# Mutations in a nanobody against Xenopus intestinal fatty acid-binding protein

Target, Xenopus intestinal fatty acid-binding protein: MAFDGTWKVDRSENYEKFMEVMGVNIVKRKLGAHDNLKVIIQQDGNNFTVKESSTFRNIEIKFTLAQPFEYSLADGTELNGAWFLQDNQLLGTFTRKDNGKVLQTTRQIIGDELVQTYEYEGTESKRIFKRG

Starting nanobody, numbered sequentially: QVQLQESGGGLVQAGGSLRLSCAGSGRTPRIYAMAWFRQAPGKEREFVSSIFWRYGRPVYRDSVKGRFTIARDNAANAVYLQMNSLKPEDTAVYYCAADFDADDDAYWGQGTQVTVSS

The two are predicted to dock like this:
Amino acid sequence: MAFDGTWKVDRSENYEKFMEVMGVNIVKRKLGAHDNLKVIIQQDGNNFTVKESSTFRNIEIKFTLAQPFEYSLADGTELNGAWFLQDNQLLGTFTRKDNGKVLQTTRQIIGDELVQTYEYEGTESKRIFKRG
Amino acid sequence: QVQLQESGGGLVQAGGSLRLSCAGSGRTPRIYAMAWFRQAPGKEREFVSSIFWRYGRPVYRDSVKGRFTIARDNAANAVYLQMNSLKPEDTAVYYCAADFDADDDAYWGQGTQVTVSS
Repeated sequence: MAFDGTWKVDRSENYEKFMEVMGVNIVKRKLGAHDNLKVIIQQDGNNFTVKESSTFRNIEIKFTLAQPFEYSLADGTELNGAWFLQDNQLLGTFTRKDNGKVLQTTRQIIGDELVQTYEYEGTESKRIFKRG
Repeated sequence: QVQLQESGGGLVQAGGSLRLSCAGSGRTPRIYAMAWFRQAPGKEREFVSSIFWRYGRPVYRDSVKGRFTIARDNAANAVYLQMNSLKPEDTAVYYCAADFDADDDAYWGQGTQVTVSS
């Protein structure tokens, strides 16, 4: 499937500002900004398994498209939401449990790169991954 | 309120080494991460290195990679910064910072002066 494989973060745009708007403290922001995040994605029909390896943690996330699930960001922010697949793009909409505000995120293959976007409270960010 | 204490700063010639230490008070909360920042006169405080406490994974700014090593001591609730091959541009006040599980705010030490002479 198009998203399947091992992806390593190559570069980010506006990510530290995004984390600041999300309320992440400066110690965590610096950890995140210099993180060598790796994700391994496996898709089987509507079921995804995503393994994340980062400075913060090694976790495995399983979700089914269109089915809500709970997810904790590395800084401890608790989210509830779902992923959807439209036009070969993963679209994620997640609500923060602590304040009810919405994080919107996407994953898309552009060329040979996985581009993940984030939008929160008017701030946009990108993290761009290469196959590794 | 938690208090961080840095030590190990001083005057050293270029090419030399220093080891900085930072520890919290004896009743510190559970540590999530600790970090070193530095500030030269007239400049903004800049990130040097950090360590995520659970896995011990370090992160370094590019200009110190290969020269500086951050390490943790779980038993002492302390973090260390071994600084080798020091350069005059490393001259700054070095600050310890901590992120504790029970609190969303970063906590700062008072700083320790590092001066590298040419």

All structures and effects on binding reported here were computed, not measured.

## R to F at position 57

In the binder's CDR2, R57 contacted target T55 and hydrogen-bonded to the backbone of target S54. The mutation was predicted to leave the complex about as stable, and the parent sequence was kept. F57 retained the T55 contact without the hydrogen bond, suggesting that this bond was dispensable.

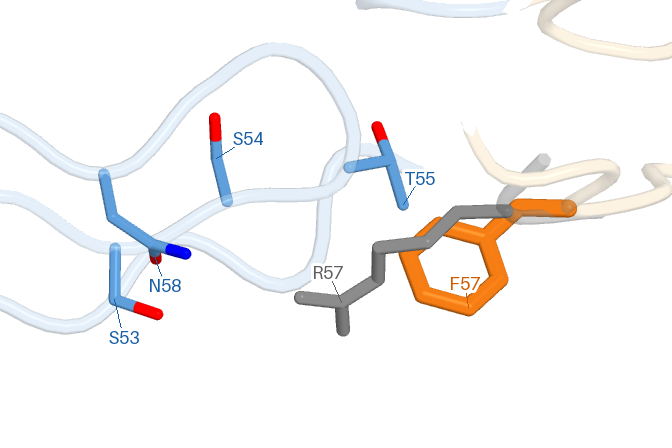
R to F at position 57 near target S54 and T55, with the old side chain in gray, the new one in orange and target residues in blue. The close-ups each come from a single predicted structure, whose polar contacts are dashed; a bond that most other predictions lack is treated as absent in the text.

## I to V at position 51, F to S at 52, Y to F at 55 and D to R at 99

In CDR2, I51 grazed target L31, F52 contacted target T55 and F56, and Y55 lay against target F56 and R57. In CDR3, D99 touched target V27, hydrogen-bonded to N25 and formed a salt bridge with K28.

Together, the mutations were predicted to destabilize the complex greatly and were dropped. No reliable pose emerged. Placing arginine beside the positive K28 was a plausible cause, although it was not tested alone.

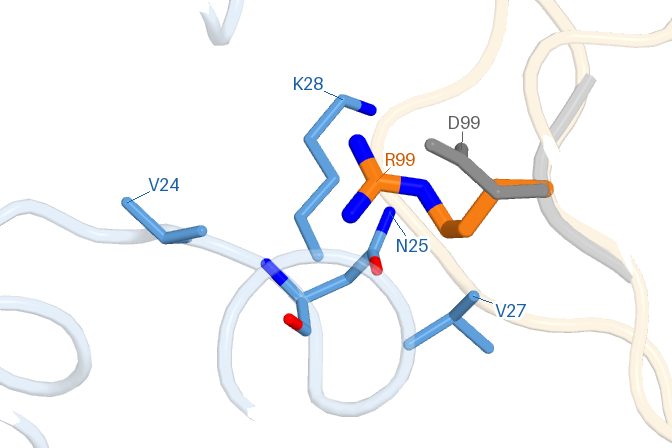
D to R at position 99, overlaid on the parent's pose, with target N25, V27 and K28.

## I to V at position 51

I51 only skimmed target L31. Shortening it had no appreciable effect on predicted stability, so the parent sequence stood. V51 made no consistent target contact, implying that the original one mattered little.

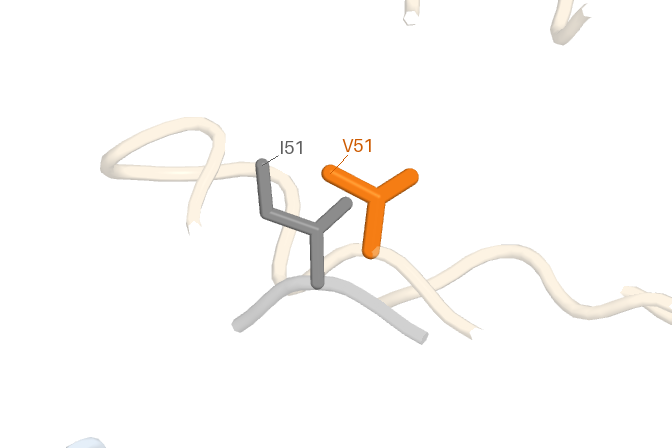
I to V at position 51, with no target residue close enough to draw.

## F to L at position 52, R to Y at 57, F to L at 100 and D to S at 105

Binder F52 and R57 both met target T55, with F52 also touching F56 and R57 bonding to the S54 backbone. In CDR3, F100 had no lasting contact and D105 brushed target N25.

Predicted stability was essentially unchanged, and the mutant was not adopted. L52 contacted target L31 and F56, Y57 kept only T55, and the CDR3 positions remained peripheral. Similar packing probably explained the tolerance, though opposing effects could have cancelled.

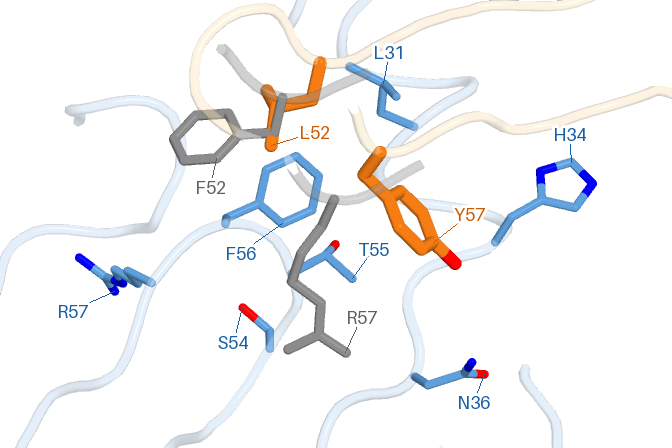
F to L at position 52 and R to Y at 57, with target L31, S54, T55 and F56.

## S to M at position 50, F to L at 52, D to L at 104 and A to Y at 106

In CDR2, S50 rested on target L31, and F52 on T55 and F56. The backbone of binder D104 hydrogen-bonded to target N25, while A106 lightly touched N25, I26 and V27.

A large destabilization of the complex was predicted, and the set was discarded. The mutant had no dependable pose. Methionine and tyrosine may have crowded the target helix, but no single mutation could be blamed.

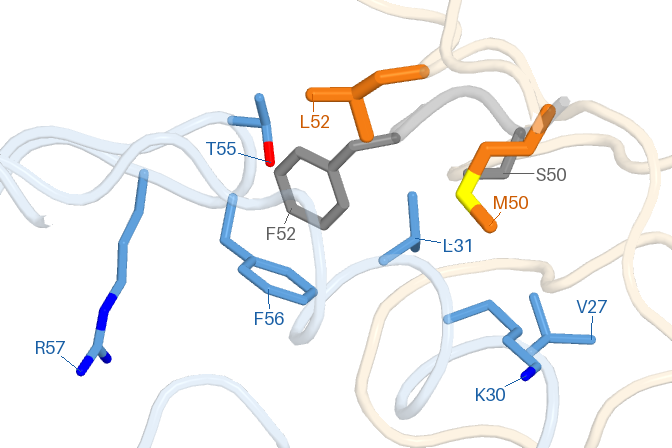
F to L at position 52 and S to M at 50, with target L31, T55 and F56.

## A to G at position 33

A33, in CDR1, made marginal contact with target V27 and L31. Removing its methyl group was predicted to stabilize the complex, and this mutant became the parent sequence.

G33 remained marginal, but binder R57 gained a hydrogen bond to the target H34 backbone and A106 settled against target N25. Contacts from binder Y32, F37 and V59 to target K28, K30 and L31, respectively, were lost. Extra room or backbone flexibility may have let the binder seat differently.

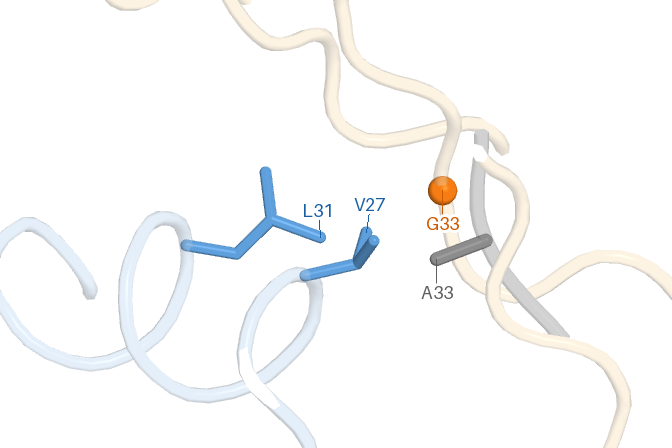
A to G at position 33, with target V27 and L31.

## A to S at position 106

Binder A106 now lay against target N25. Serine was predicted to destabilize the complex severely and was not retained. S106 still touched N25, while binder S50 lost target L31. A hydroxyl may have been costly to bury near the target's nonpolar I26 and V27, but the contacts did not explain so large an effect.

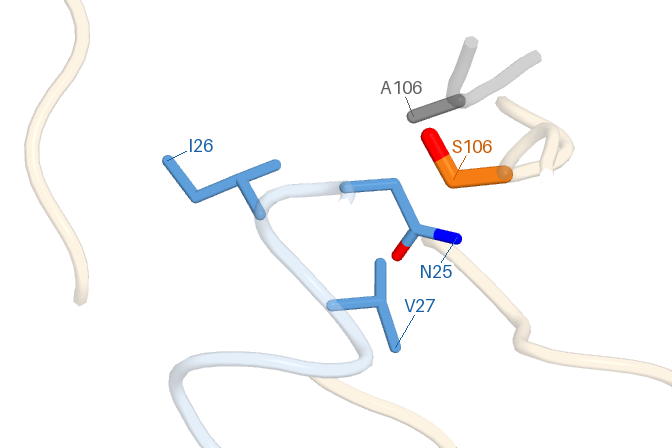
A to S at position 106, with target N25, I26 and V27.

## M to V at position 34

M34, in CDR1, scarcely reached target V27. The mutant was set aside because it was predicted to destabilize the complex. V34 was equally peripheral, but binder R57 lost its bond to the target H34 backbone, while F37 regained target K30. The effect was probably indirect, through the support of neighboring loops.

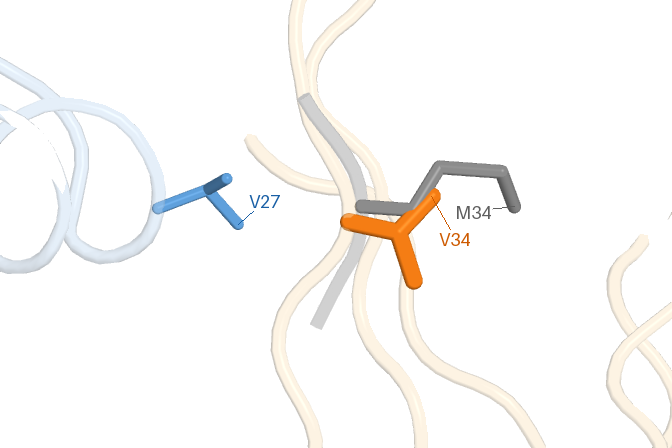
M to V at position 34, with target V27.

## A to Q at position 97

A97, at the base of CDR3, grazed target V27. Glutamine was predicted to destabilize the complex sharply, leaving the parent sequence in place. No trustworthy pose was found. A long polar side chain may have fitted poorly beside target I26 and V27.

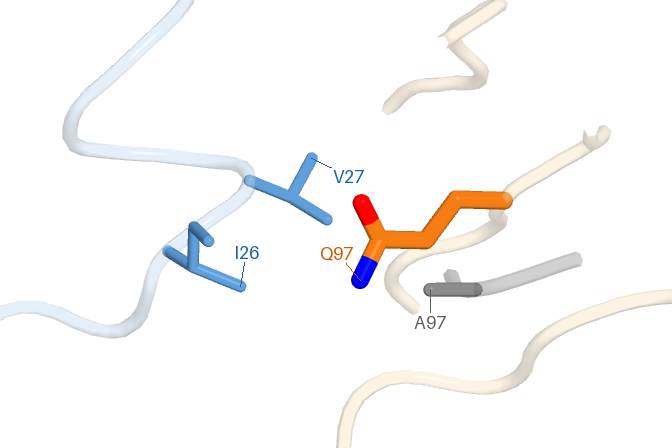
A to Q at position 97, with target I26 and V27.

## G to D at position 33, R to N at 57, D to E at 99 and A to V at 102

Binder G33 skimmed target V27 and L31, and binder R57 hydrogen-bonded to target N36 and the H34 backbone. D99 engaged target N25, V27 and K28, whereas A102 had no regular contact.

This combination was predicted to destabilize the complex substantially and was dropped. D33 pressed against L31, N57 disengaged and V102 stayed clear. E99 kept its bonds to N25 and K28 but lost V27. A charge against leucine and the lost bonds at position 57 were both possible causes.

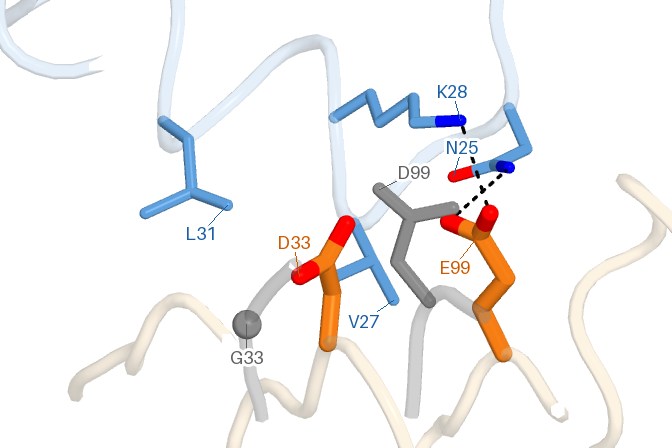
D to E at position 99 and G to D at 33, with target N25, V27, K28 and L31.

## I to D at position 51

Binder I51 had only slight contact with target L31. Aspartate was predicted to destabilize the complex greatly, so isoleucine stayed. The pose could not be placed reliably. Because valine had been tolerated, this position probably needed a hydrophobic residue to support the nanobody's own fold.

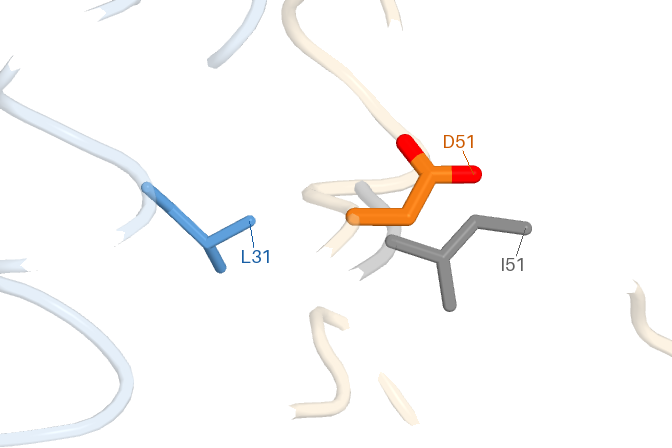
I to D at position 51, overlaid on the parent's pose, with target L31.

## F to L at position 52

In the current parent sequence, F52 spanned target L31, T55 and F56. Leucine alone was predicted to destabilize the complex and was not kept. L52 held L31 and F56 but lost T55, suggesting that it filled the site less completely with these neighbors.

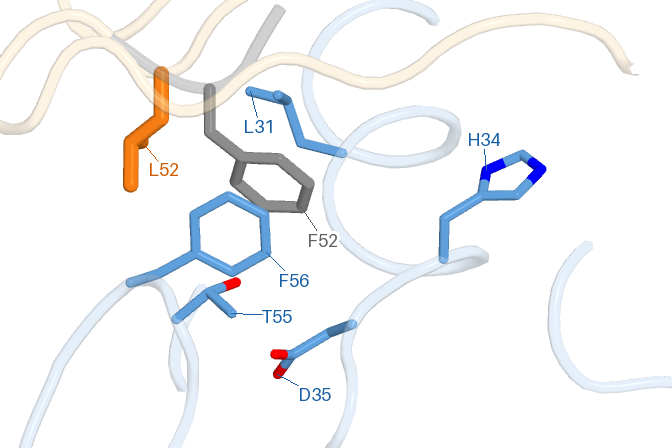
F to L at position 52, with target L31, T55 and F56.

## G to I at position 33

Binder G33 sat at the edge of contact with target V27 and L31. The prediction for isoleucine was a destabilized complex, and glycine was retained.

I33 packed against both residues, but the pose shifted. Binder A35 lost target V27, F37 moved from target I26 to V27 and K30, and binder R57 lost its H34 backbone bond. As with alanine, a side chain here seemed to hinder the preferred seating.

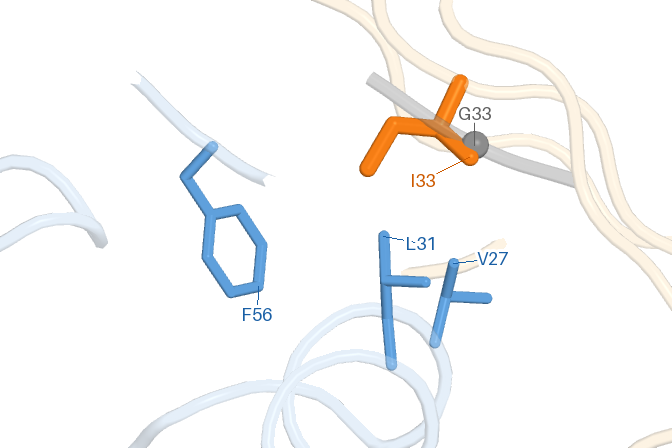
G to I at position 33, with target V27, L31 and F56.

## S to V at position 50, F to L at 52, R to K at 57 and A to P at 106

Binder S50 touched target L31, and F52 covered L31, T55 and F56. Binder R57 bonded to target H34 and N36, and A106 met target N25. Jointly, these mutations were predicted to stabilize the complex, and all were carried into the new parent sequence.

V50 reached target K30 as well as L31, and P106 added V27. L52 kept the contacts of phenylalanine, while K57 traded the hydrogen bonds for contact with T55. Compact nonpolar residues may have fitted the helix better, but individual contributions were unresolved.

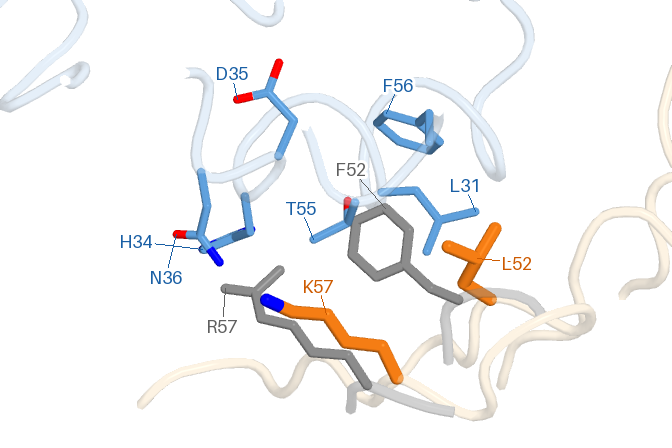
F to L at position 52 and R to K at 57, with target L31, H34, N36, T55 and F56.

## Y to N at position 32

Y32, in CDR1, lay against target K28, L31 and F56. Asparagine was predicted to stabilize the complex and was adopted.

The pose shifted, with N32 touching F56 and hydrogen-bonding through its backbone to target T55. Binder R54 gained bonds to the T55 and F56 backbone, and L52 reached target H34. Meanwhile, V50 lost target K30, and D99 lost N25 and V27. Removing the ring probably allowed a closer approach to the T55–F56 loop.

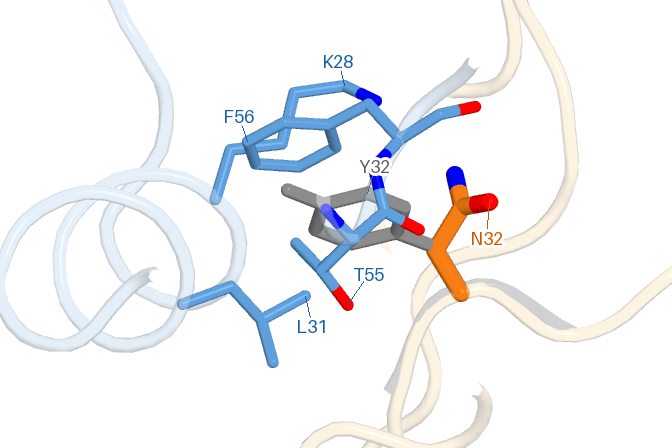
Y to N at position 32, with the parent binder overlaid on the new pose beside target K28, L31, T55 and F56.

## Resulting design and target preferences

The mutant carrying N32, G33, V50, L52, K57 and P106 was the best overall. It was predicted to form a far more stable complex than the starting nanobody, with a confidently modelled interface.

Final sequence: QVQLQESGGGLVQAGGSLRLSCAGSGRTPRINGMAWFRQAPGKEREFVSVILWRYGKPVYRDSVKGRFTIARDNAANAVYLQMNSLKPEDTAVYYCAADFDADDDPYWGQGTQVTVSS

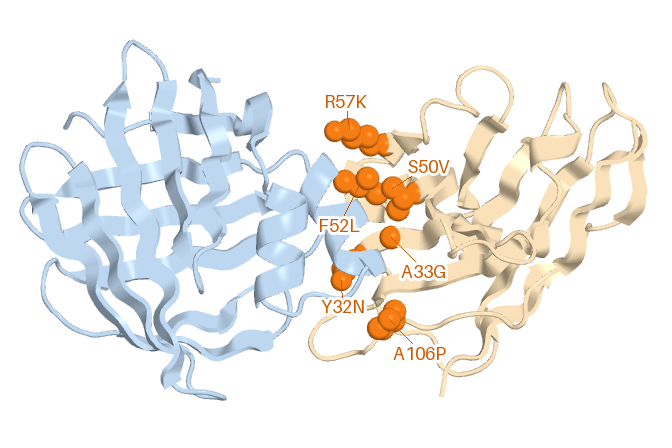
The final complex, with the target in pale blue, the binder in pale orange and side chains differing from the start as orange spheres.

The predictions favored nonpolar coverage of the target's helical face. Binder F37 and W108 covered I26, P106 and W108 met V27, F47 met K30, V50 and L52 covered L31, and L52 and V59 met H34. An acidic residue at binder position 99 paired with target K28.

The adjacent target loops suited hydrogen-bonding partners: binder N32 and R54 at T55 and F56, Y55 at D35, N36 and T55, and K57 at H34 and N36.

The models also favored glycine at binder position 33, asparagine over tyrosine at 32, methionine over valine at 34 and a hydrophobic residue at 51. They disfavored glutamine at 97, serine at 106 and, less certainly, a positive charge at 99. Leucine at 52 was unfavorable alone and appeared in an improved design only alongside other mutations.